Nanobody variants against a DUF4279 domain-containing protein

The target was a DUF4279 domain-containing protein from Bacillales: MSLASYIGCNVEIPLTDPDSNDVIVFGPCFSDESMLEIVQDYQFQTNYTYEVSTNWGIELVEWQNVKEKKEAKEKLLTLCKIMESYLEDGDYFELFSCWVGDEDKERVGELNLKINHFNIDELCIPERTLVRIEK

The starting nanobody, numbered sequentially along its chain, was: QVQLVESGGGSVQAGGSLRLSCAASGVTGRLVAMGWFRQAPGKQREFVAAIMLVAGRTYYADSVKGRFTITRDNAKNTMYLQMDSLKPEDTAVYYCNALVFESPYSAQNYWGQGTQVTVSS

The two are predicted to dock like this:
Amino acid sequence: MSLASYIGCNVEIPLTDPDSNDVIVFGPCFSDESMLEIVQDYQFQTNYTYEVSTNWGIELVEWQNVKEKKEAKEKLLTLCKIMESYLEDGDYFELFSCWVGDEDKERVGELNLKINHFNIDELCIPERTLVRIEK
Amino acid sequence: QVQLVESGGGSVQAGGSLRLSCAASGVTGRLVAMGWFRQAPGKQREFVAAIMLVAGRTYYADSVKGRFTITRDNAKNTMYLQMDSLKPEDTAVYYCNALVFESPYSAQNYWGQGTQVTVSS
């Protein structure tokens, strides 16, 4: 059972080289094209959908160990830095993490964040949370 | 405003069982998850078990898998931890945790005051 992470945005992003060792990779990891369509249809308002899971999705919860929390925080901050380079001021992207197979399931919550204006150490993002992240 | 009340702690011989309860009250938002953490003297607080209430998905620390079972009462905001095959290393204060979406865009963790579990050799 794997945790996948997806983003939605209104800009096209080049897929990452499949051999990349980057912390954030745009491209298939746990999901196929049909899952991207499901996530776009059920969860996102934006026009382009990408998987961004490298070896595990982005979740920030108290029941993670220290290593898992550190890795998830690094992934989210890195993702925000990358998206900042693609987005115009006032634009946004959407983030949704779920266990594979839950892409069409009801959200447990919604969060609005502004890039570089949130406290990563106080942030809670459980599975099936729609996160809108603005530049 | 959100209050978590643990009960069911106590002393037991190794190999014994205990059942912890946690009742949540004052929840005005959406209760998303509940869980148990524990802290032994001189150690950091560690995760024990959690349940995502909508999905029904359960999580366990490796040290308790197969011995502890987390459940909930669907009619109440109450969570239980059945602890079987208890070992002296399970001795700790056990804390209830709840994750609540308080406003449309705010998620918060709440903690109980803890209940002592002591397992004798």

All structures and outcomes here are predictions about the interface, and none has been checked by experiment.

The first variant, Tyr59→Val in the binder's CDR2, was computed to be about level with the starting design, which remained the baseline. The tyrosine had rested against target Trp63, whereas the shorter valine made no lasting contact. Binder Arg57 also lost its salt bridge to target Asp102. Neither interaction appeared essential in this setting.

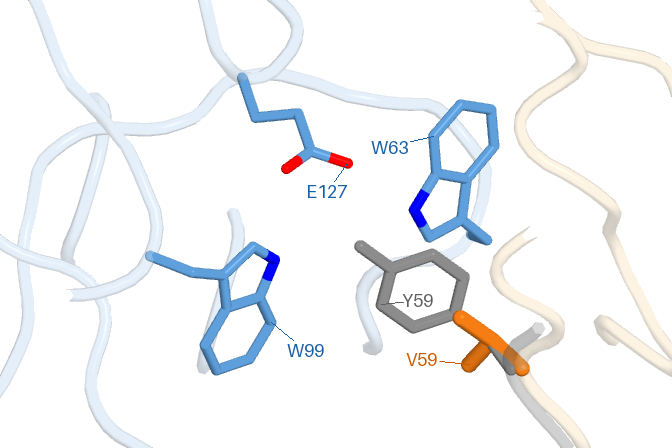
Tyr59→Val is shown with target Trp63, Trp99 and Glu127, with the old side chain in gray, the new one in orange and target residues in blue. Throughout, dashed lines are the polar contacts of just the one model drawn; the description keeps to bonds found in a majority of the models.

Arg57→Gln, also in CDR2, was disfavored by the calculation. Arginine had lain against target Trp99 and formed salt bridges with target Asp102 and Glu127. Glutamine, shorter and neutral, kept none of these and only grazed target Met1, so the penalty probably came from leaving this aromatic and acidic patch unengaged.

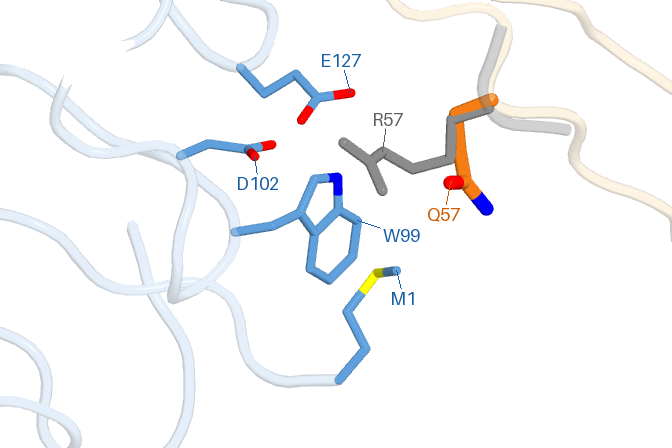
Arg57→Gln is shown with target Met1, Trp99, Asp102 and Glu127.

At the same position, Arg57→Phe was computed to be unfavorable. The ring stayed in contact with target Trp99 and Glu127, but the salt bridges were gone. Packing alone seemed insufficient beside carboxylates that phenylalanine could neither pair with nor hydrogen-bond to.

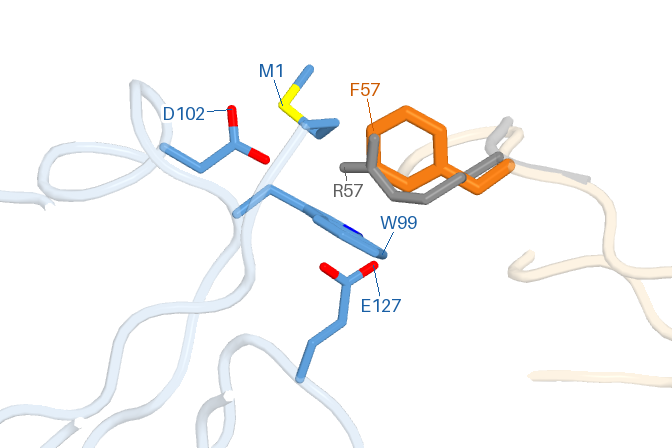
Arg57→Phe is shown with target Met1, Trp99, Asp102 and Glu127.

In CDR3, Tyr105→Phe left the prediction essentially unchanged and was not kept. Tyrosine had packed against target Asn112, while phenylalanine only brushed target Leu111. The hydroxyl, and the exact placement of this ring, apparently mattered little.

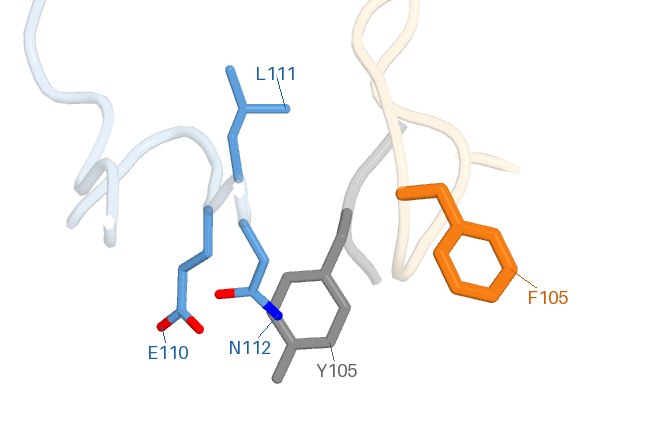
Tyr105→Phe is shown with target Glu110, Leu111 and Asn112.

The combination Tyr59→Asn/Tyr105→Trp/Asn109→Glu was strongly disfavored. The original residues had touched target Trp63, Asn112 and Glu62, respectively, but the variant could not be placed reliably on the target, leaving no new contacts to interpret. Repulsion between the new Glu109 and target Glu62 was one plausible cause, although the loss could not be assigned to any single mutation.

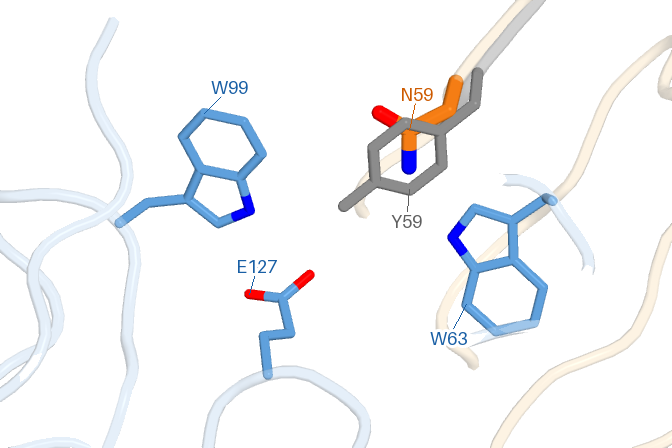
Tyr59→Asn is shown with target Trp63, Trp99 and Glu127.

Val54→Leu in CDR2 was favored by the calculation and became the baseline. Valine had scarcely reached target Arg128, whereas leucine settled against target Glu106 and Val108. Its extra carbon probably let a nonpolar side chain span the gap and cover more of the surface around Val108.

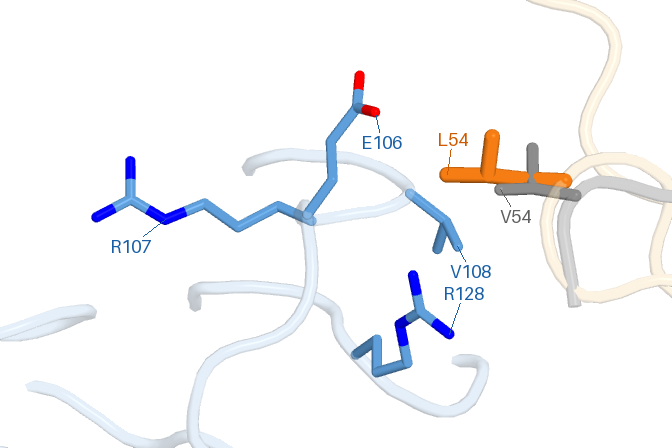
Val54→Leu is shown with target Glu106, Arg107, Val108 and Arg128.

On this new baseline, Met52→Glu/Val100→Ile/Ser103→Asn was neither favored nor disfavored, and was set aside. Binder Met52 had packed against target Trp63 and Val108. The glutamate instead lay against target Glu127, close to the negative charges of that residue and target Glu59. Binder position 100 made no stable contact with either side chain, and position 103 lost a faint touch on target Glu110. Elsewhere, binder Val32 gained contact with target Pro126 and binder Phe101 with target Val108, so gains and losses may have canceled.

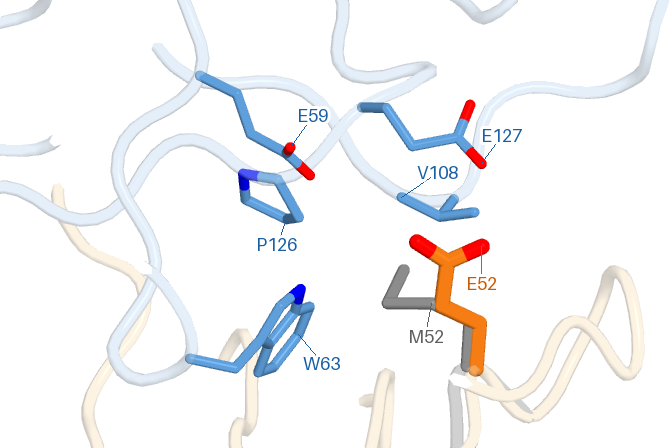
Met52→Glu is shown with target Glu59, Trp63, Val108, Pro126 and Glu127.

Taken alone, Ser103→Asn was computed to be neutral, and the baseline stood. Serine had skimmed target Glu110, and asparagine skimmed both that residue and target Leu111. Binder Phe101 again picked up target Val108, without evident benefit. Position 103 seemed too peripheral for this polar exchange to matter.

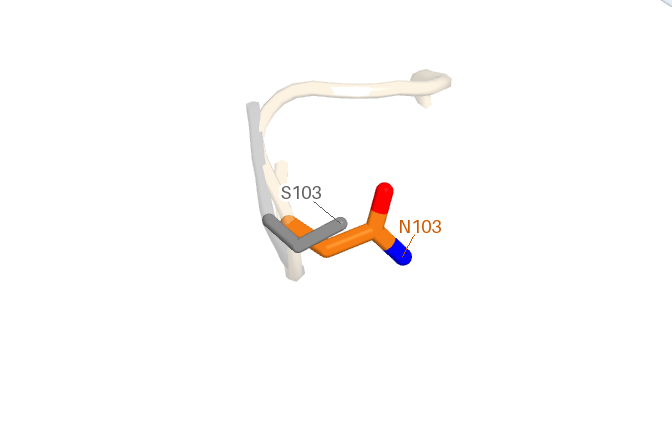
Ser103→Asn is shown with no target residue near enough to be drawn.

Met52→Glu by itself also made no appreciable difference and was not retained. The glutamate packed against target Trp63 and Glu127, gave up target Val108, and sat near the like charges of target Glu59 and Glu127. Binder Leu54 lost target Glu106, while binder Val32 and Phe101 gained target Pro126 and Val108, respectively. The shifted packing may have offset the expected repulsion, but the contacts did not fully explain the tolerance.

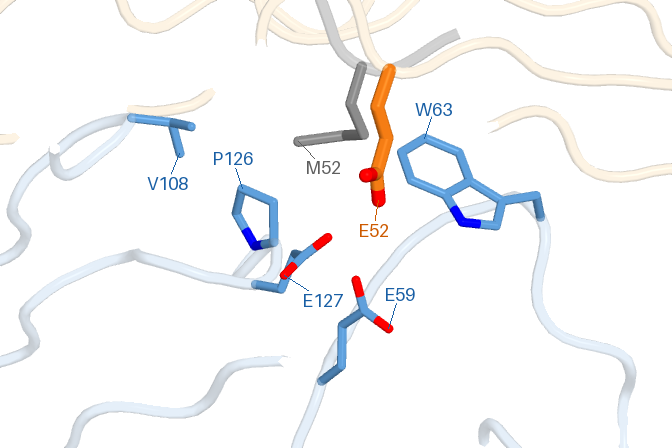
Met52→Glu is shown with target Glu59, Trp63, Val108, Pro126 and Glu127.

The CDR3 variant Pro104→Thr/Ser106→Thr/Gln108→Arg was computed to be favorable, and all three mutations joined Leu54 in the baseline. Binder Thr104 preserved the proline's backbone-to-backbone hydrogen bond with target Asn112 and added hydrogen bonding to that residue through its side chain, which proline cannot do. Binder position 106 still only grazed target Leu111, and binder position 108 still had no persistent contact. Farther away, binder Tyr59 gained a hydrogen bond to target Trp99. Thr104 offered the most direct explanation, but no variant separated its effect from those of the other mutations.

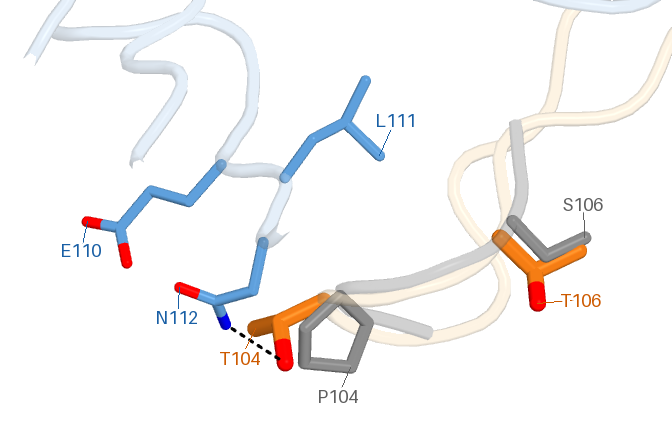
Pro104→Thr and Ser106→Thr are shown with target Glu110, Leu111 and Asn112.

Arg57→Tyr came out about even with that baseline, so arginine stayed. Tyrosine gave up the salt bridges to target Asp102 and Glu127, but packed against target Trp99 and Asp102 and hydrogen-bonded to the latter. It also removed a positive charge from beside target Arg128, and binder Tyr59 gained packing against target Trp99. Together these changes may have made up for the lost ion pairs.

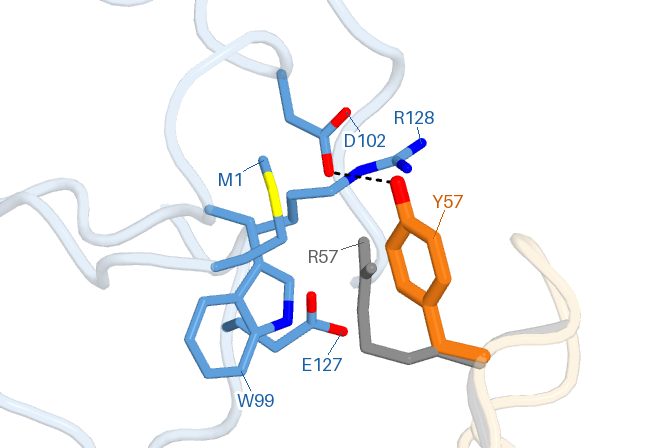
Arg57→Tyr is shown with target Met1, Trp99, Asp102, Glu127 and Arg128.

When Arg57→Phe was made on the same baseline, the calculation strongly disfavored it. As before, the ring contacted target Trp99 and Glu127 without replacing the salt bridges, and this time binder Tyr59 also lost its hydrogen bonds to those two residues. Phenylalanine differs from tyrosine only by a hydroxyl, so the contrast suggested that position 57 needed a polar group able to reach the acidic patch. Glutamine, though polar, had not engaged it.

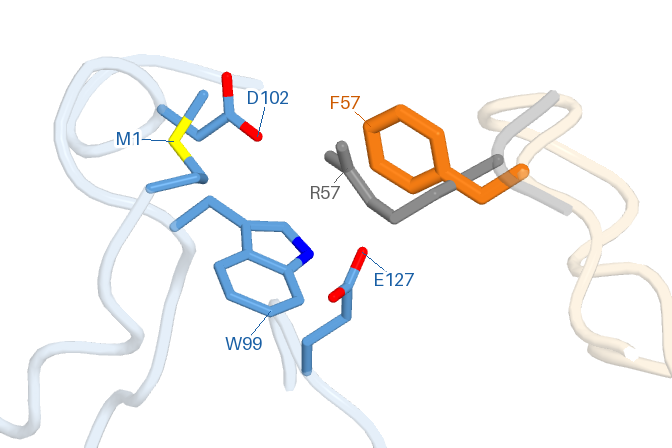
Arg57→Phe is shown with target Met1, Trp99, Asp102 and Glu127.

In CDR1, Val32→Ala was favored by the calculation and carried forward. Valine had packed against target Val108, which alanine hardly reached. Elsewhere, binder Thr104 gained further hydrogen bonding to target Asn112 through its backbone, while binder Tyr59 lost its hydrogen bond to target Glu127. The local contacts did not explain the gain, though a smaller residue might have let the neighboring loops seat better.

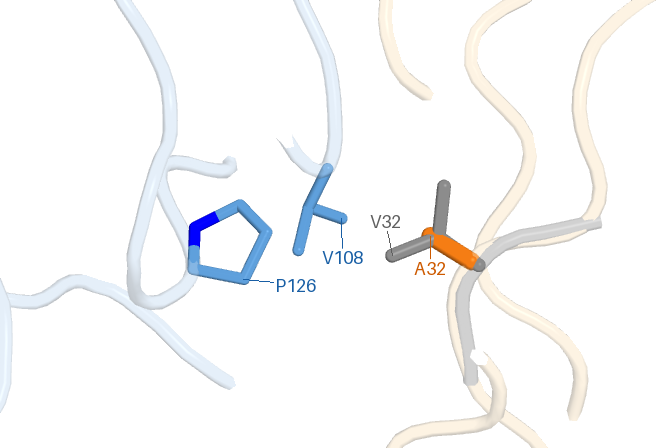
Val32→Ala is shown with target Val108 and Pro126.

Ala55→Tyr in CDR2 had little net effect on the prediction and was not adopted. Alanine had only brushed target Glu127 and Arg128. Tyrosine packed against both, as well as target Val108, and hydrogen-bonded to Glu127. Binder Tyr59 also gained packing against target Trp99 and recovered its hydrogen bond to Glu127. However, binder Met52 lost target Pro126 and binder Leu54 lost target Val108, so the large ring apparently traded existing contacts for new ones.

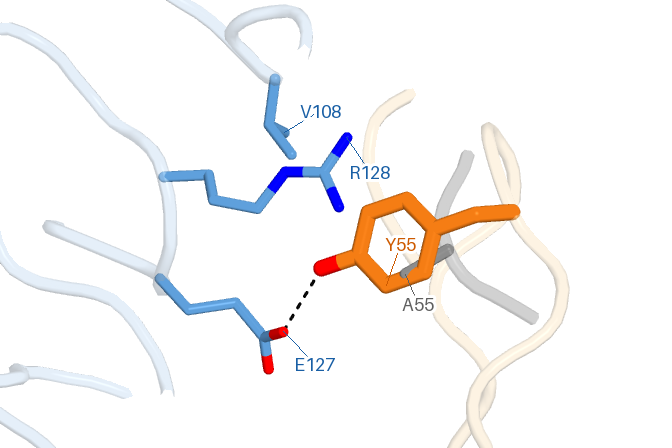
Ala55→Tyr is shown with target Val108, Glu127 and Arg128.

Asn109→Lys in CDR3 was computed to be highly unfavorable. Asparagine had rested against target Glu62. Lysine kept that contact, formed a salt bridge there and also reached target Cys124. Yet binder Trp111 lost its packing against Glu62, and binder Arg30 lost its hydrogen bond to the backbone of target Val108. The longer side chain may have disturbed the wider fit at a cost that its salt bridge could not repay.

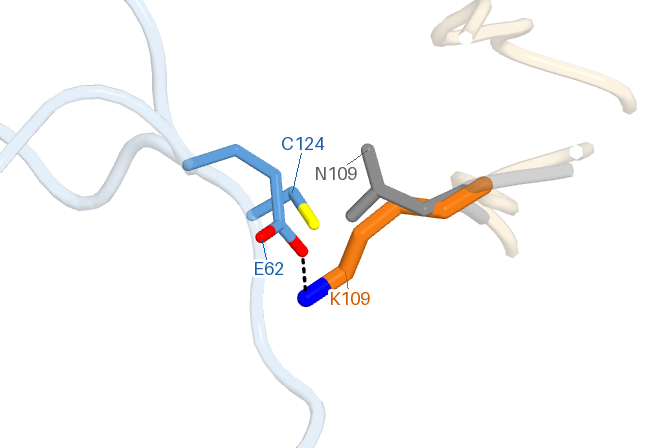
Asn109→Lys is shown with target Glu62 and Cys124.

The best design overall carried Val32→Ala/Val54→Leu/Pro104→Thr/Ser106→Thr/Gln108→Arg. It was strongly favored over the starting nanobody, and its interface was predicted with confidence.

Its sequence was: QVQLVESGGGSVQAGGSLRLSCAASGVTGRLAAMGWFRQAPGKQREFVAAIMLLAGRTYYADSVKGRFTITRDNAKNTMYLQMDSLKPEDTAVYYCNALVFESTYTARNYWGQGTQVTVSS

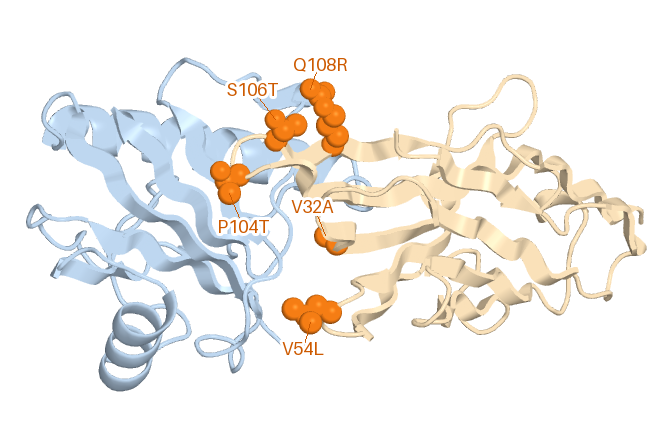
The whole final complex is shown with the target in pale blue, the binder in pale orange and the side chains that differ from the start as orange spheres.

Taken together, the predictions favored a binder that combined broad packing with well-placed polar groups. Binder Ala33, Phe47, Ala50, Met52 and Tyr59 surrounded target Trp63, while binder Phe37, Asn109 and Trp111 met target Glu62. Binder Leu99 and Phe101 supplied nonpolar contact around target Pro126, and binder Arg30 held the backbone of target Arg107 and Val108. Most of these residues were never varied, so their roles rested on the modelled contacts alone.

Among the binder positions tested, the calculation preferred leucine at 54, reaching target Glu106 and Val108, and the small alanine at 32. It favored threonine at 104, bonded to target Asn112, at least in company with binder Thr106 and Arg108. Position 57 called for a long side chain that could both cover target Trp99 and bond to the neighboring carboxylates, as arginine and tyrosine did. Binder positions 52, 55, 59, 103 and 105 tolerated the single mutations tried, without gain. The changes predicted to be worth avoiding were glutamine or phenylalanine at 57, lysine at 109 despite its salt bridge, and the combination Tyr59→Asn/Tyr105→Trp/Asn109→Glu.